# Mutating a nanobody against a dienelactone hydrolase family protein

A tryptophan sits in a loop of this dienelactone hydrolase family protein from Atopococcus tabaci, among greasy helical surfaces and several glutamates. Our binder is a nanobody modelled against that patch. Every structure and binding outcome here is computed, with none measured at the bench.

Target: MTPKIIVYHSVLGIRQGEKNLAERMRKLGFEVIVQDLYEGKVFDDYESGLALFEEMGVMGLVAQAQKGLEGMEGPVIFSGFSNGGALAEVMTLQYPQTVGCLLFHAALPVEEIGAAEWPKEVPVQVHYADKDPWREEEYIETFLEQVAASGAPVAFHEYHTKGHLFTDPTLPDEYNEKAAEELYRHVTQFLNLFAGNE

Starting nanobody: EVQLVESGGGLVQPGGSLRLSCAASGFTIDRYAMAWFRQAPGKEREFVAESFFEDLTIYGASVVGRFTMSRDDSKNTVYLQMNSLRAEDTAVYYCAARRRAFFFVNSRYWGQGTLVTVSS

Structure prediction before any mutation:
Amino acid sequence: MTPKIIVYHSVLGIRQGEKNLAERMRKLGFEVIVQDLYEGKVFDDYESGLALFEEMGVMGLVAQAQKGLEGMEGPVIFSGFSNGGALAEVMTLQYPQTVGCLLFHAALPVEEIGAAEWPKEVPVQVHYADKDPWREEEYIETFLEQVAASGAPVAFHEYHTKGHLFTDPTLPDEYNEKAAEELYRHVTQFLNLFAGNE
Amino acid sequence: EVQLVESGGGLVQPGGSLRLSCAASGFTIDRYAMAWFRQAPGKEREFVAESFFEDLTIYGASVVGRFTMSRDDSKNTVYLQMNSLRAEDTAVYYCAARRRAFFFVNSRYWGQGTLVTVSS
Repeated sequence: MTPKIIVYHSVLGIRQGEKNLAERMRKLGFEVIVQDLYEGKVFDDYESGLALFEEMGVMGLVAQAQKGLEGMEGPVIFSGFSNGGALAEVMTLQYPQTVGCLLFHAALPVEEIGAAEWPKEVPVQVHYADKDPWREEEYIETFLEQVAASGAPVAFHEYHTKGHLFTDPTLPDEYNEKAAEELYRHVTQFLNLFAGNE
Repeated sequence: EVQLVESGGGLVQPGGSLRLSCAASGFTIDRYAMAWFRQAPGKEREFVAESFFEDLTIYGASVVGRFTMSRDDSKNTVYLQMNSLRAEDTAVYYCAARRRAFFFVNSRYWGQGTLVTVSS
């Protein structure tokens, strides 16, 4: 059975970057759900997005993600941008039929989300700009080691750009078209592992 | 050893102003999100402000427009300028630090706090 893909958005809400990724994955034949965690709110600046996140808290975001999974059956690939990436990690740990995880601009060690280890057999792809101002090398290194130690396949893809949300063309100070197209190629390769599973 | 030391608390009249400082030692704040929280008697700890970068700071709804947080990475210190103080601002104010991670707050270092009393 072809897995469903769930996309969790960045701290800015569902923006064009999330929509563009979802469309690319749908064209590959996947059912893709971009879950709105913000009840339709979208922000153009980090101050506003971070303020809403602080108000909601981690428990609020997890509750919204769990609500989106009510009645879900079958294999799922969790994916997410920024805060949504950390949420994809959380939901991977909670949903027994998770078959893959795609992390964009996020890599949070499992103890930071209350876990001792990464699920065996859940392959992960991690994507980062090399000059991302939010980037934490120790966290990335630790997470990659944890996934590898669990026996799960893991890949890390790095892009020569400075933006955090570099796949969103509506954020011109962050967007990098070449990096976004490279990211889409790597995601396509990952998803080809699951294509035609019906 | 990581330490955060708050100072500048005290008694102030309603409508008054006060400036808090928090000096960090054992680490450099340039890679950290620095925050202020407060806890009034009998209440849960409340978010006041967080500075992720010198040009990116967020505020709690109860203090926005009245409080201003700033950071001086060269002095390893953050500040909270509190204006137009009200009785409900009476609390112990805590400085906190976490790596500039945007999702979970569980990995914070905490200071011991400084008391602010707003009373006539």

Numbering runs sequentially along each chain, not by an antibody scheme. The tryptophan is the target's Trp134, approached by the binder's CDR2 and CDR3 loops. Mutations are always in the binder, and each variant is built on and compared with the reference, the best design so far.

## Leu56Ile/Ala101Gln

What comes of an isomer swap in CDR2 and a longer side chain in CDR3?

Prediction: a large loss, so the starting design remains the reference. Leu56 lies against the target's Tyr46, Glu47, Leu50 and Trp134. The pose shifts, and Ile56 keeps only Trp134 while picking up Pro133. Gln101 gains a hydrogen bond to the target's Glu136, apparently too little to compensate.

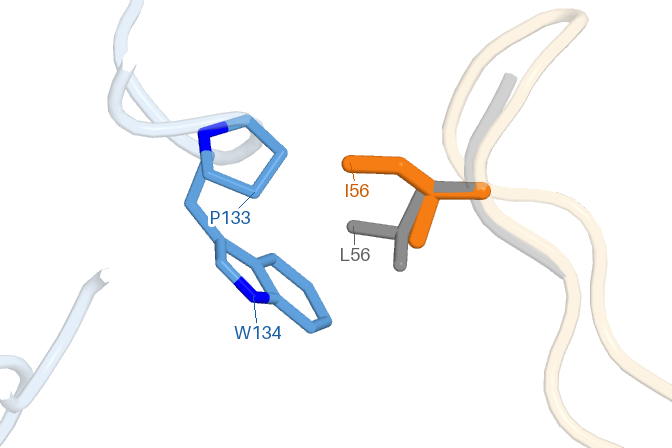
Leu56Ile by the target's Pro133 and Trp134, with the old binder laid onto the new pose (old side chain gray, new orange, target residues blue). Only one of the repeated predictions is pictured each time, with dashes for its possible hydrogen bonds; the text follows the consensus of the predictions, so the two can differ.

## Phe52Leu/Arg99Gln

How does the design take losing a CDR2 ring and a CDR3 charge?

Prediction: the pair is strongly disfavored, and no reliable pose emerges. In the reference, Phe52 covers the target's Leu50 and Trp134, while Arg99 forms salt bridges with its Glu136 and Glu138. Leucine offers less surface and glutamine is uncharged, so either could be responsible.

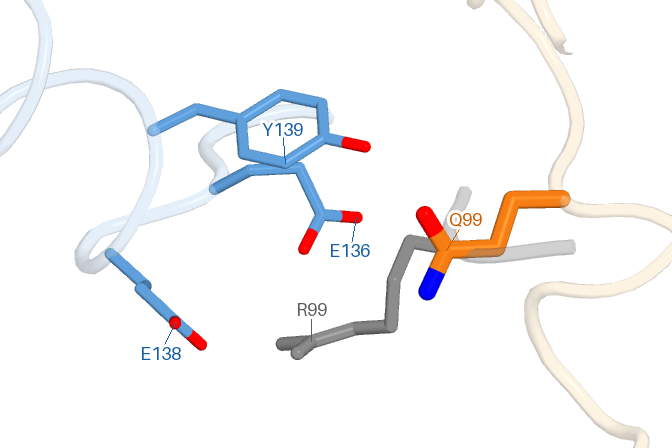
Arg99Gln with the target's Glu136, Glu138 and Tyr139.

## Ala101Gln/Asn106Pro

What if the CDR3 glutamine comes with a proline in the same loop?

Prediction: a large gain, making this the new reference. Gln101 keeps alanine's contact with the target's Tyr139 and reaches Leu108 too. Pro106, like the asparagine, only grazes the target's Glu112, but may stiffen the loop. The binder's Phe104 also moves from the target's Val58 to its Phe53 and Glu54. Neither mutation can claim sole credit.

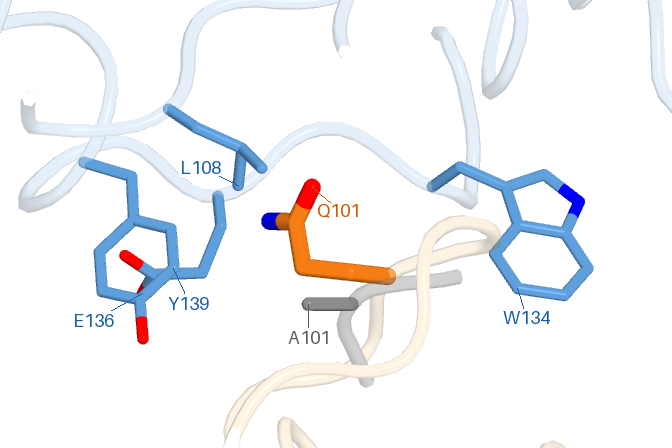
Ala101Gln with the target's Leu108, Trp134, Glu136 and Tyr139.

## Phe52Tyr/Arg108Tyr

What do tyrosines in CDR2 and late in CDR3 do?

Prediction: they are expected to hurt badly, and are dropped. Tyr52 retains the target's Leu50 and Trp134, while the binder's Tyr108 loses arginine's faint touch on the target's Tyr139. These small changes explain little, though removing a positive charge near an acidic surface may matter.

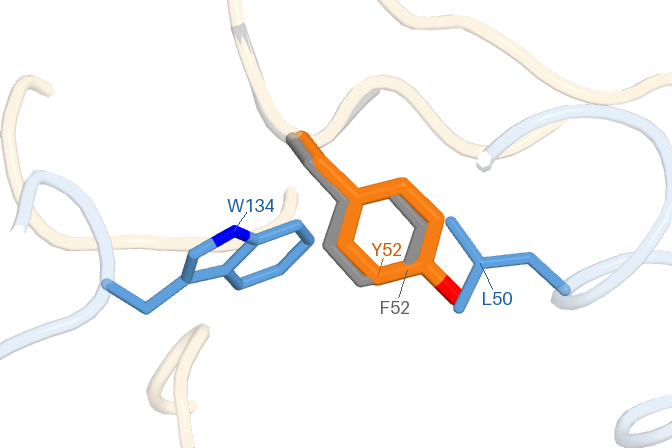
Phe52Tyr with the target's Leu50 and Trp134.

## Phe102Val/Phe104Leu

What happens when two CDR3 rings become aliphatic?

Prediction: the calculation disfavors the pair, so the reference stands. Val102 keeps the target's Val11, Leu50, Asn83 and Trp134 but gives up Tyr46 and His164. Leu104 leaves the target's Phe53 and Glu54 for Val58, Ala86 and Ile113. That relocation may be the cost, but the contacts cannot settle it.

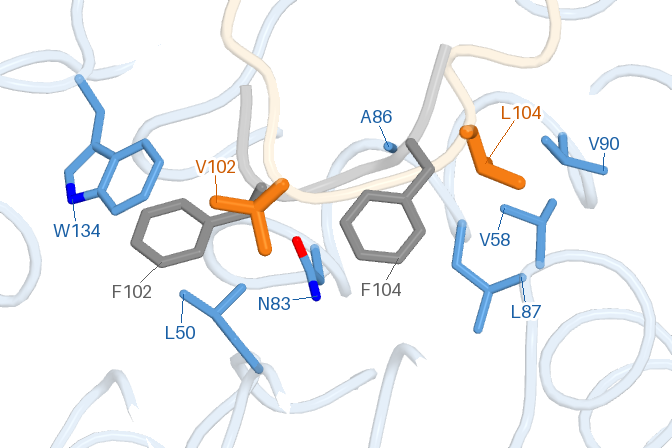
Phe102Val/Phe104Leu with the target's Leu50, Val58, Asn83, Ala86, Leu87, Val90 and Trp134.

## Leu56Ile/Phe104Leu

How do isoleucine in CDR2 and leucine in CDR3 fare together?

Prediction: strongly deleterious, and neither is kept. Leu104 leaves the target's Phe53 and Glu54 and merely brushes Val58. Ile56 loses the target's Leu50, as it did before, suggesting that a side chain branched near the backbone fits this spot poorly.

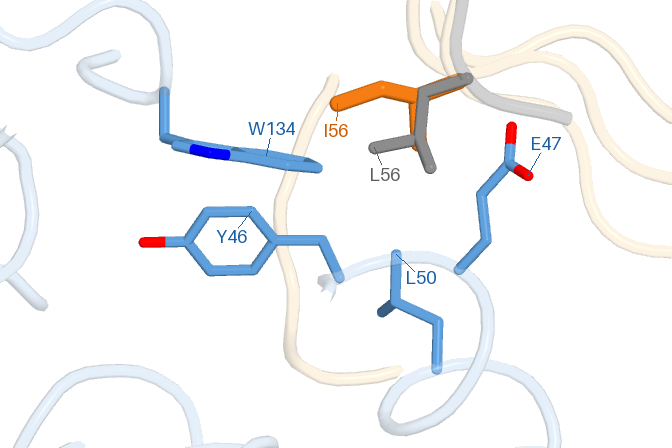
Leu56Ile with the target's Tyr46, Glu47, Leu50 and Trp134.

## Phe53Tyr/Phe102Tyr

What does a hydroxyl on one ring in each loop do?

Prediction: a steep loss, with no dependable pose. The reference keeps its Phe53 against the target's Pro133 and Trp134, and its Phe102 among Val11, Tyr46, Leu50, Asn83, Trp134 and His164. A hydroxyl in such enclosed surroundings could be crowded or lack a hydrogen-bond partner.

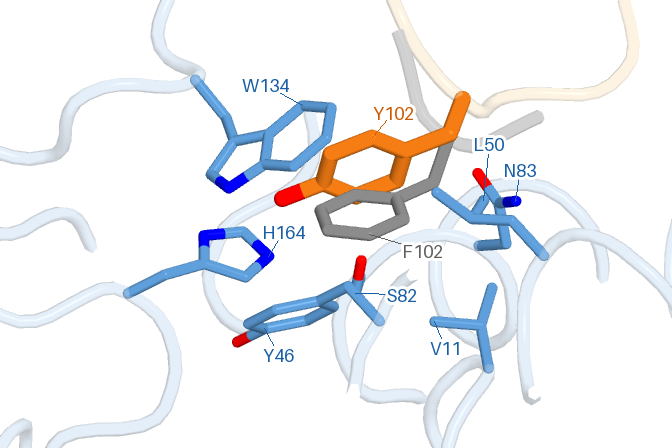
Phe102Tyr with the target's Val11, Tyr46, Leu50, Ser82, Asn83, Trp134 and His164.

## Val105Gly/Arg108Tyr

How does CDR3 respond to a glycine and a tyrosine?

Prediction: the variant is heavily disfavored and set aside. Val105 rests on the target's Leu108 and Glu112, whereas glycine makes no lasting contact and may loosen the loop. The binder's Tyr108 again finds no steady partner.

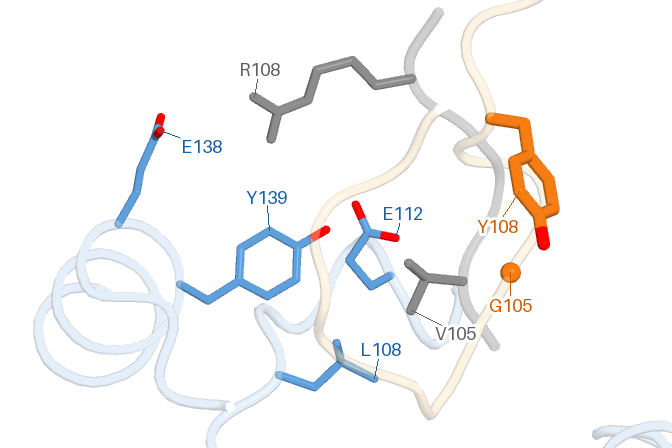
Val105Gly/Arg108Tyr with the target's Leu108, Glu112, Glu138 and Tyr139.

## Ile58Met/Arg108Asn

What about methionine in CDR2 and asparagine in CDR3?

Prediction: a large loss, without a trustworthy pose, so the reference holds. Ile58 sits on a target helix at Glu47, Leu50 and Glu54, where flexible methionine may settle less well. Asparagine also removes the binder's positive charge at 108.

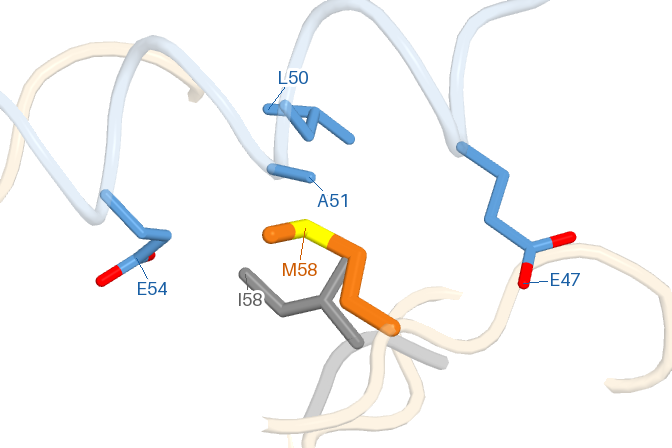
Ile58Met with the target's Glu47, Leu50, Ala51 and Glu54.

## Phe103Asp/Pro106Ile

What follows from putting an acid and an isoleucine into CDR3?

Prediction: the pair is expected to hurt greatly, and is discarded. The binder's Phe103 fills a hydrophobic pocket lined by the target's Phe53, Val58, Leu61, Ala86 and Leu108. Aspartate reaches only Phe53, and a charge is probably costly to bury there. Ile106 stays as peripheral as the proline.

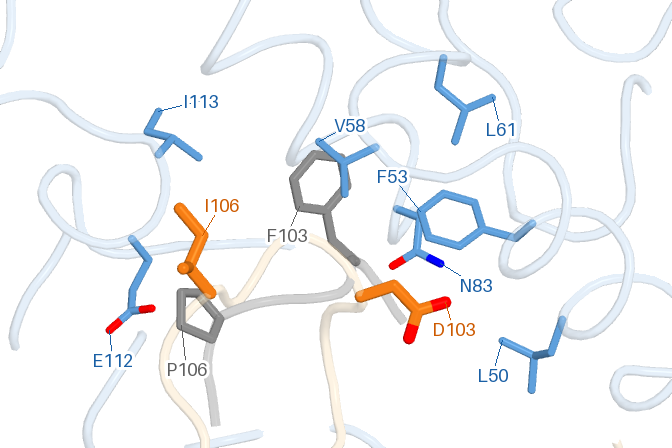
Phe103Asp/Pro106Ile with the target's Leu50, Phe53, Val58, Leu61, Asn83, Glu112 and Ile113.

## Arg99His/Gln101Met

How do histidine and methionine perform in CDR3?

Prediction: sharply deleterious, with no credible pose, and the reference is unchanged. Histidine is shorter than arginine and mostly neutral, so it is unlikely to sustain the salt bridges to the target's Glu136 and Glu138. Methionine removes the amide of Gln101, which lies by the target's Leu108 and Tyr139.

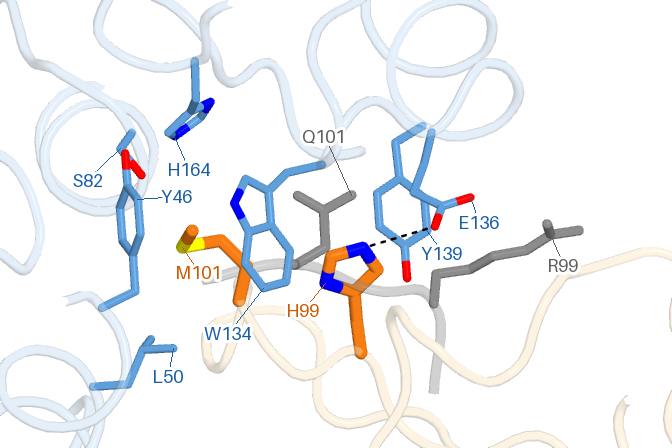
Arg99His/Gln101Met with the target's Tyr46, Leu50, Ser82, Trp134, Glu136, Tyr139 and His164.

## Arg31Glu/Phe103Leu

What is the effect of a CDR1 charge reversal plus leucine in CDR3?

Prediction: a large loss, so both are left behind. Leu103 touches only the target's Leu50 and Phe53, vacating most of the pocket, which suggests that size matters alongside greasiness. Glu31 loses arginine's glancing contact with the target's Arg135 and adds negative charge facing an acidic site.

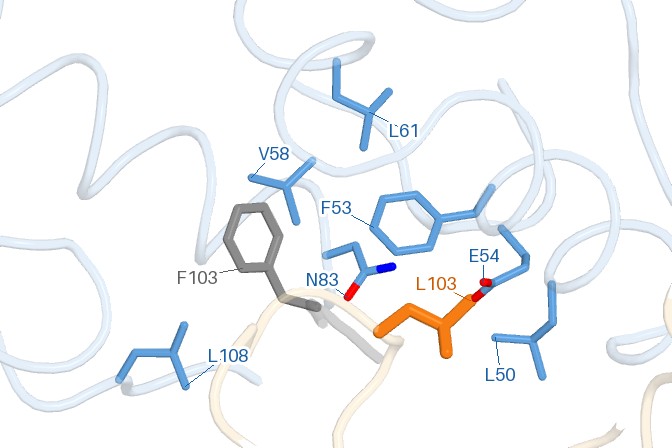
Phe103Leu with the target's Leu50, Phe53, Glu54, Val58, Leu61, Asn83 and Leu108.

## Pro106Tyr/Arg108Lys

What if CDR3 trades proline for tyrosine and arginine for lysine?

Prediction: the calculation strongly disfavors this, and the reference stays. Tyr106 gains packing against the target's Glu112, but the binder's Phe103 slips off the target's Leu61, perhaps because the loop changes shape. Lys108 preserves the charge yet makes no steady contact.

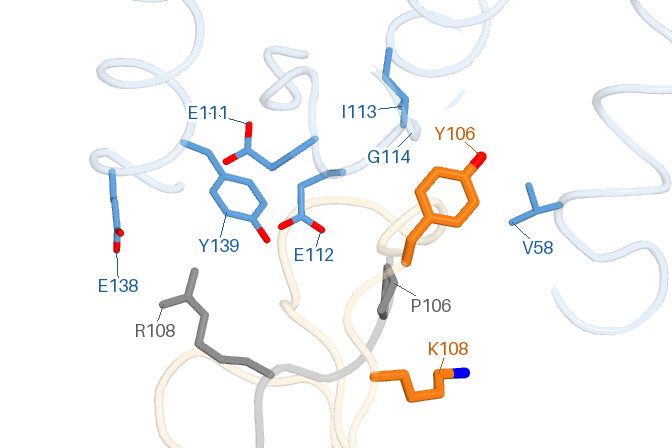
Pro106Tyr/Arg108Lys with the target's Val58, Glu111, Glu112, Ile113, Gly114, Glu138 and Tyr139.

## Phe104Leu/Ser107Asn

How does leucine at 104 fare with an asparagine further along CDR3?

Prediction: beneficial, and the pair enters the reference. This time Leu104 stays on the target's Phe53 and Glu54 and adds Gly57. The binder's Phe103 gains a backbone hydrogen bond to the target's Asn83, though it loses Leu61. Neither serine nor asparagine at 107 holds a target contact, so any contribution there is probably indirect.

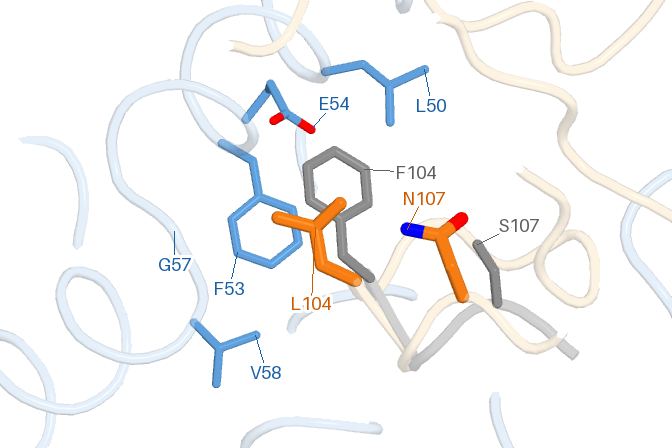
Phe104Leu/Ser107Asn with the target's Leu50, Phe53, Glu54, Gly57 and Val58.

## Asp55His/Phe102Val

What do histidine in CDR2 and valine in CDR3 bring?

Prediction: a gain, and both are carried forward. Position 55 only skims the target's Glu47, but replacing aspartate may ease repulsion. Val102 keeps the target's Val11, Asn83 and Trp134 while shedding Tyr46, Leu50 and His164. Valine at 102 and leucine at 104 were disfavored together earlier, so their value seems to depend on the surrounding sequence.

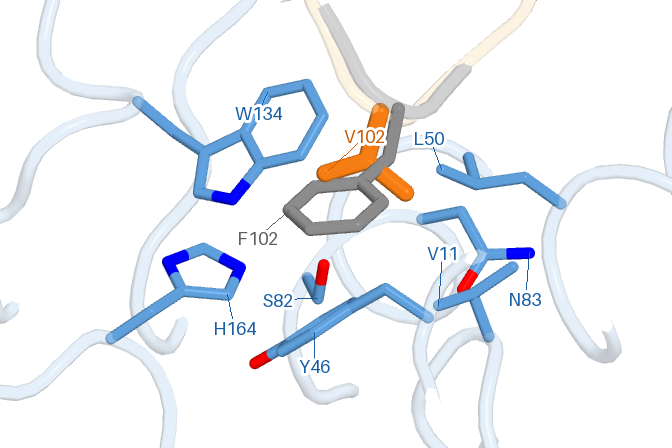
Phe102Val with the target's Val11, Tyr46, Leu50, Ser82, Asn83, Trp134 and His164.

## The resulting design

The best design carries Asp55His/Ala101Gln/Phe102Val/Phe104Leu/Asn106Pro/Ser107Asn. It is predicted to bind far better than the start, with a confidently modelled interface.

Final nanobody: EVQLVESGGGLVQPGGSLRLSCAASGFTIDRYAMAWFRQAPGKEREFVAESFFEHLTIYGASVVGRFTMSRDDSKNTVYLQMNSLRAEDTAVYYCAARRRQVFLVPNRYWGQGTLVTVSS

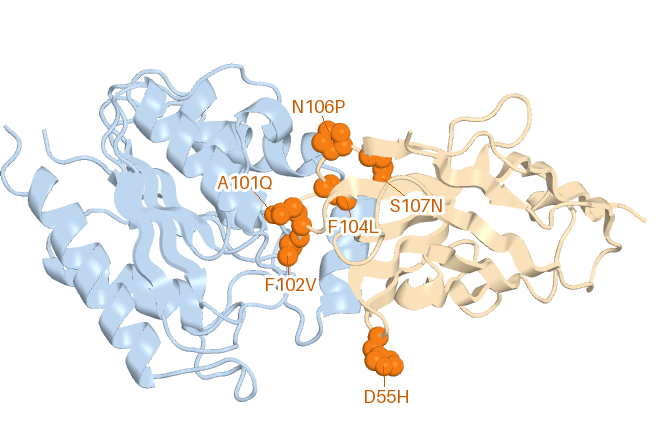
The final complex, target pale blue and binder pale orange, with side chains that differ from the start as orange spheres.

## What this target wants

The predictions favor a hydrophobic collar around the target's Trp134, supplied by the binder's Phe52, Phe53, Leu56 and Val102, with Ile58 on the neighboring helix. They favor a large aromatic at binder position 103 for the pocket between the target's Phe53, Val58, Ala86 and Leu108. Beside it, Leu104 is favored when it stays on the target's Phe53 and Glu54.

At the acidic edge, the final model pairs the binder's Arg99 with the target's Glu136 and Glu138, and its Arg31 with Glu136. The binder's Gln101, Val105 and Pro106 complete the favored CDR3.

The calculations argue against isoleucine at binder position 56, tyrosines in the collar, a smaller or charged residue at 103, and replacing the arginines at 31, 99 or 108. Because every mutation came with a partner, these preferences remain inferences.